Client: The target is plastocyanin: MERRAYLRTVVGASAVGLAGCLGGLAESGDYDVGMTSNAFDPPEITVSAGDTVVWRNTSSHAHSVTAYEDAIPDGADYFASGGFDDEPSARDGWTNATDGSLYQGDTYSHTFEVAGQYRYFCIPHERGGMIGTVVVE

The starting antibody Fv is: VH: EVQLVQSGAEVKKPGESLKISCKGSGYTFTKYQIGWVRQMPGKGLEWMGIIKPKNGVTRYSPSFQGQVTISADKSITTAYLQWSSLKASDTAMYYCARIDAPFAFFYWGQGTLVTVSS VL: DIVMTQTPLSSPVTLGQPASISCRSSQSLDEFDSYTYLSWLQQRPGQPPRLLIYDASKRFSGVPDRFSGSGAGTDFTLKISRVEAEDVGVYYCMQAAASPWTFGGGTKVEIK

Predicted complex (target, then binder):
């Protein structure tokens, strides 16, 4: 059982901005990184090797979580919503079939084993600067 | 050729259950989302919700959340729209449609007319 | 919810003359994105809807070139350069930029 999961059970005050509604039976649950209309929030987080990061789409816009293949540590597993093995296939999945899309309230998670910096982006919002970083220590 | 073939017209009484179908063919069913659209008699189009057949994940319009169930059986390339207890106000034409990027309804079923009356 | 407002509600046209249909959204459909989440559908009498235009201006396969879409942000237009008898029907705009996805109220094109 991951310590990160237990620490993520704390809920925010309201759904406005980053935090989801506190206390509802259908509440959004814990997450580490929100996806607003145009940004990952927070845009950078720091975790320990072996931690799982959970993304949640907190907006009404469709999003992806897609790693830059050339901006993750050597030996690290590639990650993308939809379960793709490399960046070209993740981009192709979105462009041709909407595969990898996360709608409002959907989550994506990845467990980070290799220390280093991981840059990632949202495919449809890349040009608008929807980019994030996970720092694994 | 991409086709979405829906089940036939239904005549029902209030309180009865109903499950209508939308069978996709001519494409890889699990690569695309299926949406359901209602058209009440003489009215416009209303988005009801979508399903990702790959994993069964659904998203409902707030107007239809809790009113219907959307499901799919990928082994027979079929999506479903289901009511547990029909109301007279459910009388409408129901369409399924395939969603392609960038998020539009590219292919439509022929429609299923549902009539609910005493 | 993004509100989609279509005008006119009814567009009677003489055969061979142009028609223009307007769609206005309450929020931008292309802010922060390389796509414009606006499409146009045609529904002929007694038929299911069919796609005409996606990404605001791209014609779907098999759609005649007399149909064109234009616009950006919150203002969009469907034009039919020369209306034919087969173009009779109701035209809808639709946005998929934000959930719930919403349609305009429809514009009936008819021959006068």
């Amino acid at each position: 059982m991951e310590r990160r999961a237990y620490l993520r059970t704390v809920v925010g005050a309201s759904a406005v901005g980053l935090a989801g509604c506190l206390g509802g039976l259908a509440e959004s649950g814990d997450y580490d990184v929100g996806m607003t209309s145009n940004a990952f929030d927070p845009p950078e987080i720091t975790v320990s090797a072996g931690d799982t990061v959970v993304w949640r789409n907190t907006s009404s816009h469709a999003h992806s979580v897609t790693a830059y293949e050339d901006a993750i540590p050597d030996g690290a597993d590639y990650f993308a919503s939809g379960g793709f093995d490399d960046e070209p296939s993740a981009r192709d999945g979105w462009t041709n079939a909407t595969d990898g899309s996360l709608y409002q309230g959907d989550t994506y998670s990845h467990t980070f084993e290799v220390a280093g910096q991981y840059r990632y982006f949202c495919i449809p919002h890349e040009r608008g600067g929807m980019i994030g970083t996970v720092v694994v220590e | 050729e991409v086709q979405l073939v829906q089940s036939g017209a239904e005549v029902k009484k209030p309180g009865e259950s109903l499950k209508i179908s939308c069978k996709g063919s001519g494409y890889t069913f699990t690569k695309y989302q299926i949406g359901w659209v209602r058209q009440m008699p003489g009215k416009g189009l209303e988005w009801m919700g979508i399903i990702k057949p790959k994993n069964g994940v659904t998203r409902y319009s707030p107007s239809f959340q809790g009113q219907v169930t959307i499901s799919a059986d990928k082994s027979i390339t079929t999506a479903y729209l289901q009511w547990s207890s029909l109301k007279a106000s459910d009388t409408a034409m129901y369409y399924c449609a395939r969603i392609d990027a960038p998020f539009a309804f590219f292919y439509w079923g022929q429609g299923t007319l549902v009539t609910v009356s005493s | 919810d993004i509100v989609m407002t279509q005008t006119p509600l009814s567009s009677p046209v003489t055969l061979g003359q142009p028609a223009s249909i307007s769609c206005r959204s309450s929020q931008s459909l292309d802010e922060f994105d390389s796509y414009t989440y606006l499409s146009w559908l045609q529904q002929r009498p007694g038929q299911p809807p069919r796609l005409l235009i996606y990404d605001a201006s791209k014609r779907f396969s098999g759609v005649p070139d007399r149909f064109s879409g234009s616009g950006a942000g919150t203002d969009f237009t469907l034009k039919i350069s020369r209306v034919e008898a087969e173009d009779v029907g109701v035209y809808y705009c639709m946005q998929a930029a934000a959930s719930p996805w919403t349609f305009g109220g429809g514009t009936k094109v008819e021959i006068k």

Consultant: Every structure and every effect on binding here is a computational prediction, not a measurement.

Client: Numbering each chain sequentially, the first step is light-chain S99Y in CDR-L3. The serine shares a backbone hydrogen bond with target S60. What happens?

Consultant: The variant ranks lower, so the start remains the parent. The tyrosine cannot be placed reliably, leaving the cause unclear.

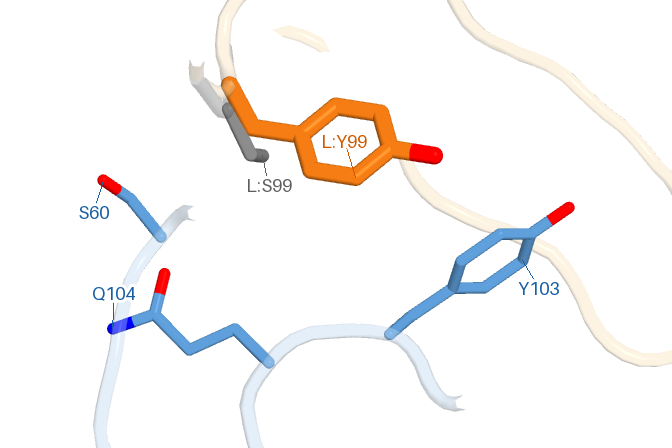
Light-chain S99Y near target S60, Y103 and Q104, with the old side chain gray, the new one orange and target residues blue. The close-ups each come from a single predicted structure, whose polar contacts are dashed; the text follows the consensus of the predictions, so the two can differ.

Client: What about light-chain D33T in CDR-L1? The aspartate rests against target P124 and H125 and hydrogen-bonds to the histidine.

Consultant: This is expected to enhance affinity and becomes the parent. Threonine hydrogen-bonds to the target's P124 backbone, which may suit a neutral hydroxyl better than a carboxylate.

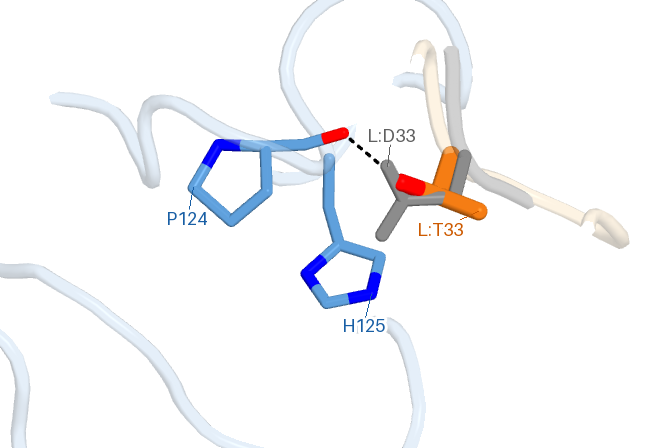
Light-chain D33T beside target P124 and H125.

Client: Heavy-chain K31, in CDR-H1, only grazes target A97. How does K31V fare?

Consultant: It is predicted to be neutral and is not kept. Valine just brushes target A97 and D99, so probably neither side chain contributes much.

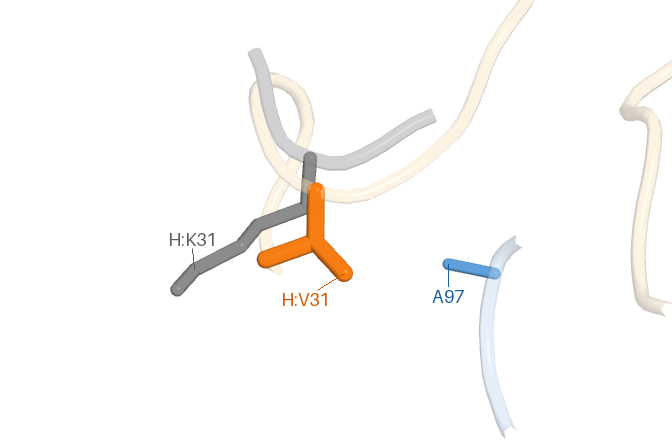
Heavy-chain K31V with target A97.

Client: And light-chain T33W, replacing the threonine bonded to the target's P124 backbone?

Consultant: It ranks far lower, and threonine stays. The tryptophan's placement is uncertain, though its large ring may simply not fit here.

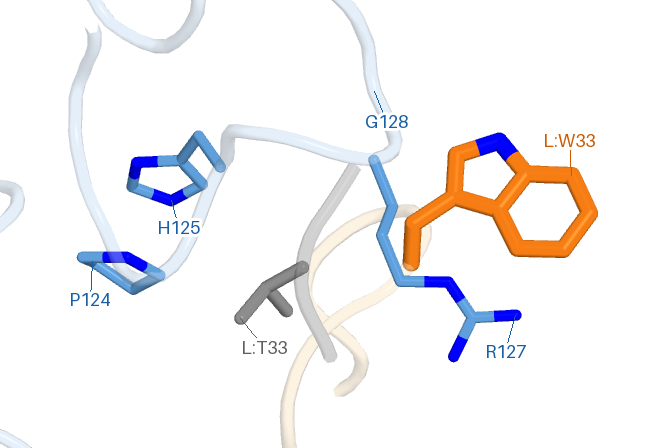
Light-chain T33W near target P124, H125, R127 and G128.

Client: The next step combines heavy-chain K52D and I99S with light-chain A97N. In CDR-H2, the lysine bonds to the target's S101 backbone, lies against its Y103 and forms a salt bridge with its D106. The CDR-H3 isoleucine skims target A97 and T98, and the CDR-L3 alanine skims target S60 and H61.

Consultant: The combination is predicted to bind far worse and is dropped. The asparagine hydrogen-bonds to target H61, but the serine has no stable contact, and heavy-chain Q33 loses bonds to target T98 and S101. The aspartate sits near target D99, making charge repulsion plausible, although no substitution is isolated.

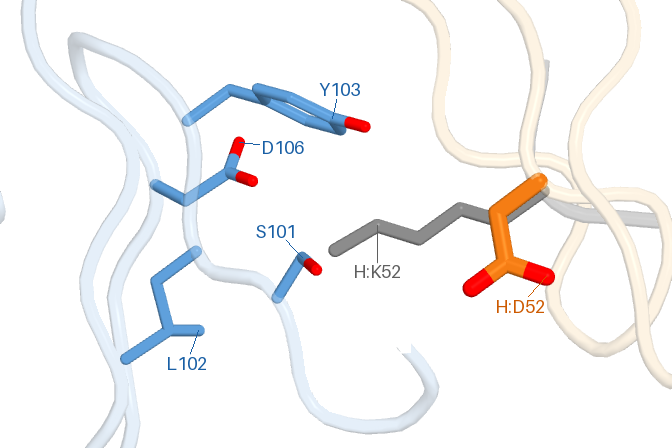
Heavy-chain K52D with target S101, L102, Y103 and D106.

Client: Heavy-chain A101, in CDR-H3, nestles against target T95 and N96. What does A101Y do?

Consultant: It is predicted to be strongly deleterious, so alanine remains. The tyrosine has no dependable placement; perhaps the loop lies too close to the target for a ring.

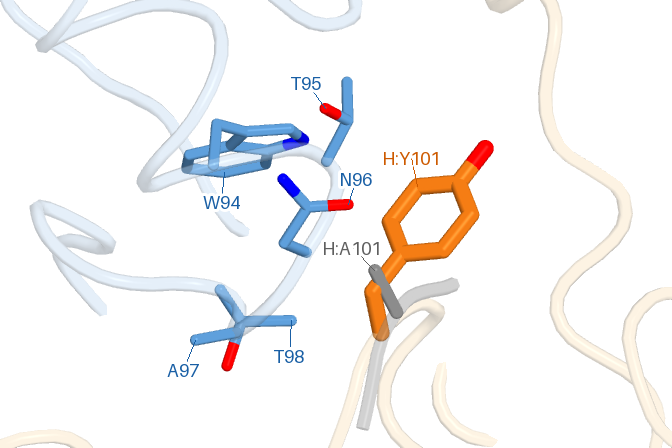
Heavy-chain A101Y alongside target W94 through T98.

Client: Its neighbour, heavy-chain P102, has no lasting target contact. How about P102A?

Consultant: That comes out far ahead in the prediction and is the new parent. The alanine itself merely grazes target T98. However, heavy-chain A101 trades packing against target T95 for a backbone hydrogen bond with target N96, light-chain Y35 bonds to target T95, and light-chain W101 meets target Y103. Removing proline's backbone constraint probably lets the loop and its neighbours settle better.

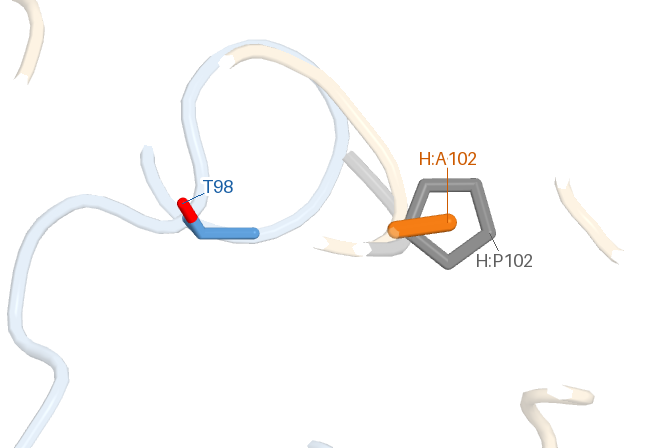
Heavy-chain P102A near target T98.

Client: Now take heavy-chain K31R with light-chain F32G and S99L. In this parent, the lysine leans on target A97, the CDR-L1 phenylalanine on target N38, and the serine has its backbone bond with target S60.

Consultant: Together they rank higher, and all three carry forward. Arginine lightly touches target D92, G93, N96, A97 and D99, glycine skims target P124 and H125, and leucine packs against target Y103. Light-chain T33 now rests on target H125 but loses its hydrogen bond, as do light-chain Y35 and A97. The new packing may outweigh those losses, but no single substitution can take the credit.

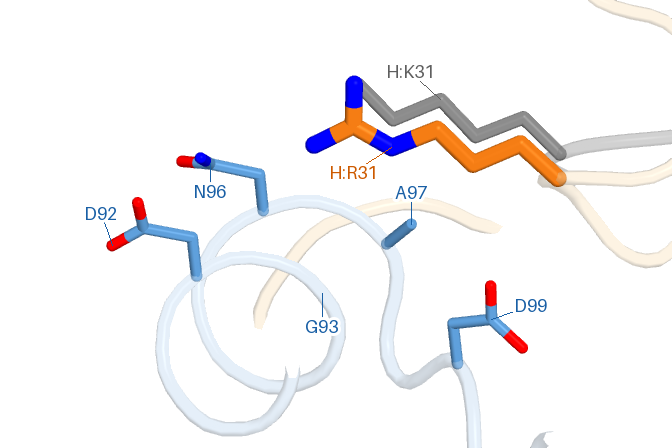
Heavy-chain K31R with target D92, G93, N96, A97 and D99.

Client: What of heavy-chain A102L with light-chain T33S and S34D? The alanine grazes target T98, the threonine rests on target H125, and the serine bonds backbone to backbone with target P124.

Consultant: This set is expected to reduce affinity, so the parent stands. Leucine still only grazes target T98, and the new serine just brushes target P124 and H125. Aspartate keeps the backbone bond and meets target R127. Heavy-chain Q33 loses its bond to target T98, and light-chain Y35 its packing against target W94. This loosening may explain the combined result.

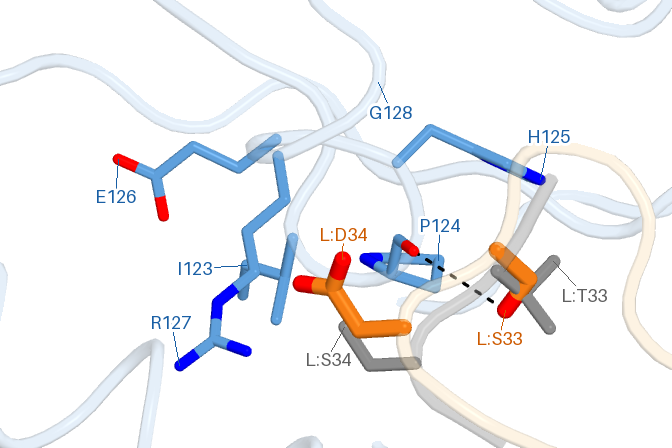
Light-chain S34D and T33S beside target I123 through G128.

Client: And light-chain S34T alone, at that serine bonded to target P124?

Consultant: It ranks about level and is not adopted. Threonine adds packing against target R127 without evident benefit and preserves the backbone bond, which needs no particular side chain.

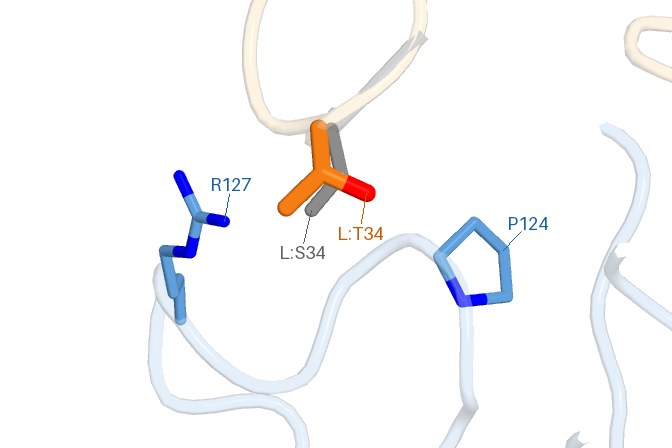
Light-chain S34T with target P124 and R127.

Client: Heavy-chain D100, in CDR-H3, hydrogen-bonds through its backbone to target T98. What follows from D100G?

Consultant: Predicted binding is essentially unchanged, and the parent stays. Glycine retains that bond, suggesting the acidic side chain is dispensable, although heavy-chain Q33 loses its own bond to target T98.

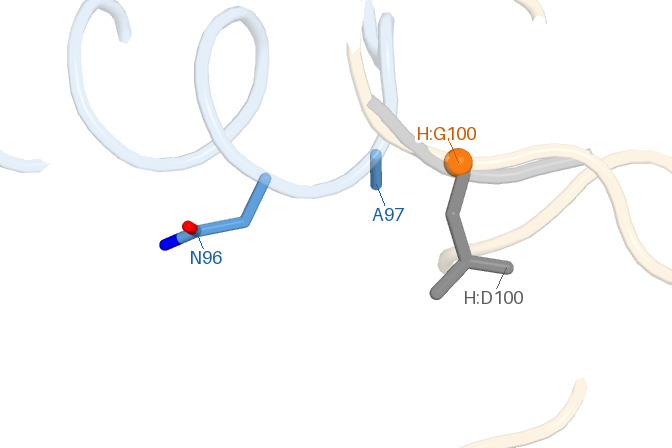
Heavy-chain D100G near target N96 and A97.

Client: Consider heavy-chain K54Q and A101Y with light-chain G32T. The CDR-H2 lysine bonds to the target's G82 backbone and pairs with its D99. The alanine has its backbone bond with target N96, and the glycine skims target P124 and H125.

Consultant: The trio comes out behind in the prediction and is set aside. Glutamine makes no persistent contact, tyrosine lies against target T95 without the backbone bond, and threonine meets target N38. Light-chain T33 and A97 regain their hydrogen bonds, though the former loses its packing against target H125. The lost salt bridge and added bulk could both contribute.

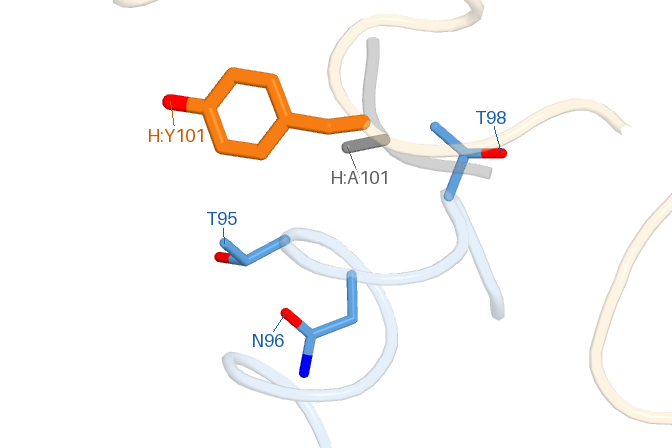
Heavy-chain A101Y with target T95, N96 and T98.

Client: Heavy-chain Y32, in CDR-H1, sits against target A97. How does Y32V compare?

Consultant: It is predicted to bind worse, so tyrosine stays. Valine holds no steady contact, probably because it is too short to reach.

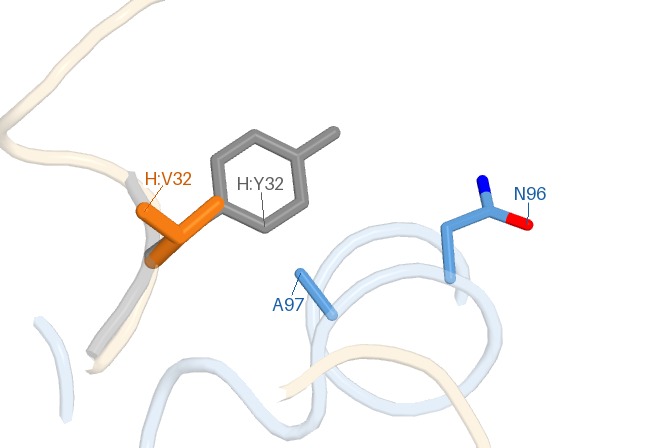
Heavy-chain Y32V near target N96 and A97.

Client: What about light-chain T36I, where the CDR-L1 threonine has no regular target contact?

Consultant: The substitution is predicted to be neutral and is left out. Isoleucine does not engage the target either, which likely explains it.

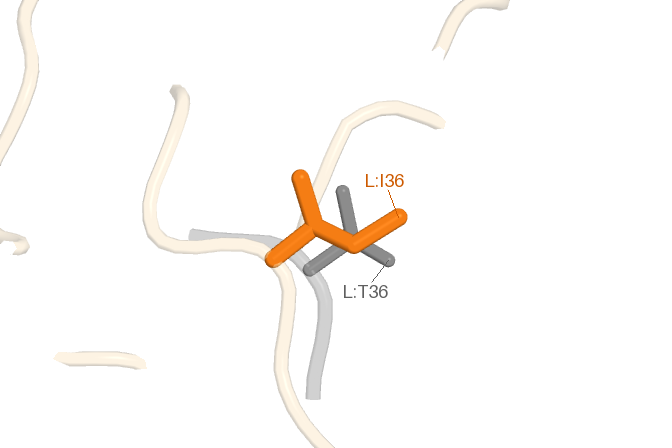
Light-chain T36I, with no target residue close enough to show.

Client: Then take heavy-chain Y32W and Q33M with light-chain G32H. The tyrosine sits against target A97, the glutamine hydrogen-bonds to target T98 and Y103 while packing against the latter, and the glycine skims target P124 and H125.

Consultant: This ranks far lower, leaving the parent in place. Tryptophan and methionine keep the packing, but the glutamine's hydrogen bonds vanish, and histidine makes only glancing contacts. Heavy-chain R59 comes off target Y103, while light-chain T33 swaps packing against target H125 for its bond to target P124. Losing the polar amide is a plausible cause, though it is not isolated.

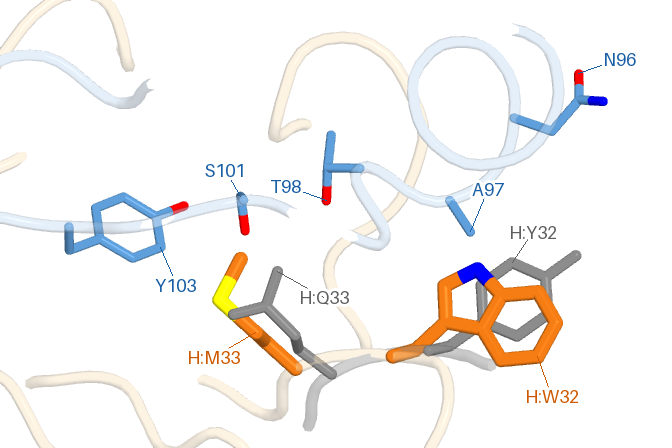
Heavy-chain Q33M and Y32W with target N96, A97, T98, S101 and Y103.

Client: Which design is best overall?

Consultant: The one carrying heavy-chain K31R and P102A with light-chain F32G, D33T and S99L. It ranks far higher than the start, and its interface is predicted with confidence: VH: EVQLVQSGAEVKKPGESLKISCKGSGYTFTRYQIGWVRQMPGKGLEWMGIIKPKNGVTRYSPSFQGQVTISADKSITTAYLQWSSLKASDTAMYYCARIDAAFAFFYWGQGTLVTVSS VL: DIVMTQTPLSSPVTLGQPASISCRSSQSLDEGTSYTYLSWLQQRPGQPPRLLIYDASKRFSGVPDRFSGSGAGTDFTLKISRVEAEDVGVYYCMQAAALPWTFGGGTKVEIK

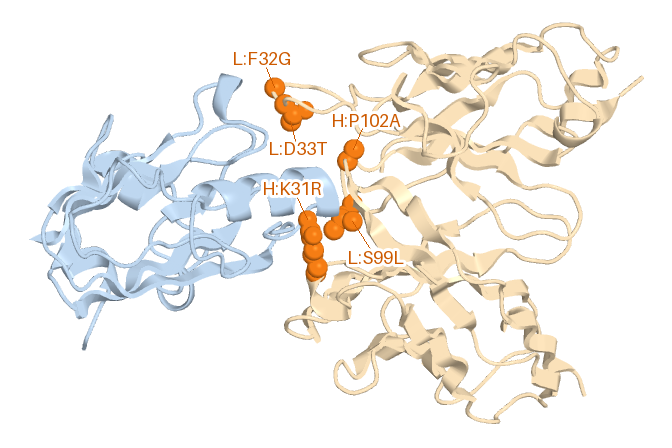
The final complex, with the target pale blue, the binder pale orange and side chains that differ from the start as orange spheres.

Client: So what does this target want from a binder?

Consultant: The predictions favor surrounding target Y103 with heavy-chain Q33, I50, K52, R59 and F103, plus light-chain L99 and W101. They favor positive charges facing the target's aspartates: heavy-chain K54 for target D99, and heavy-chain K52 and R59 for target D106. Support for those charges, and for a hydrogen-bonding amide at heavy-chain 33, comes only from contacts and combined substitutions.

Single substitutions favor tyrosine over valine at heavy-chain 32, alanine at heavy-chain 101 and 102, and a compact, neutral threonine at light-chain 33, beside target P124 and H125. The predictions disfavor proline at heavy-chain 102, bulky aromatics at heavy-chain 101 or light-chain 33 and 99, and, less certainly, an acid at heavy-chain 52.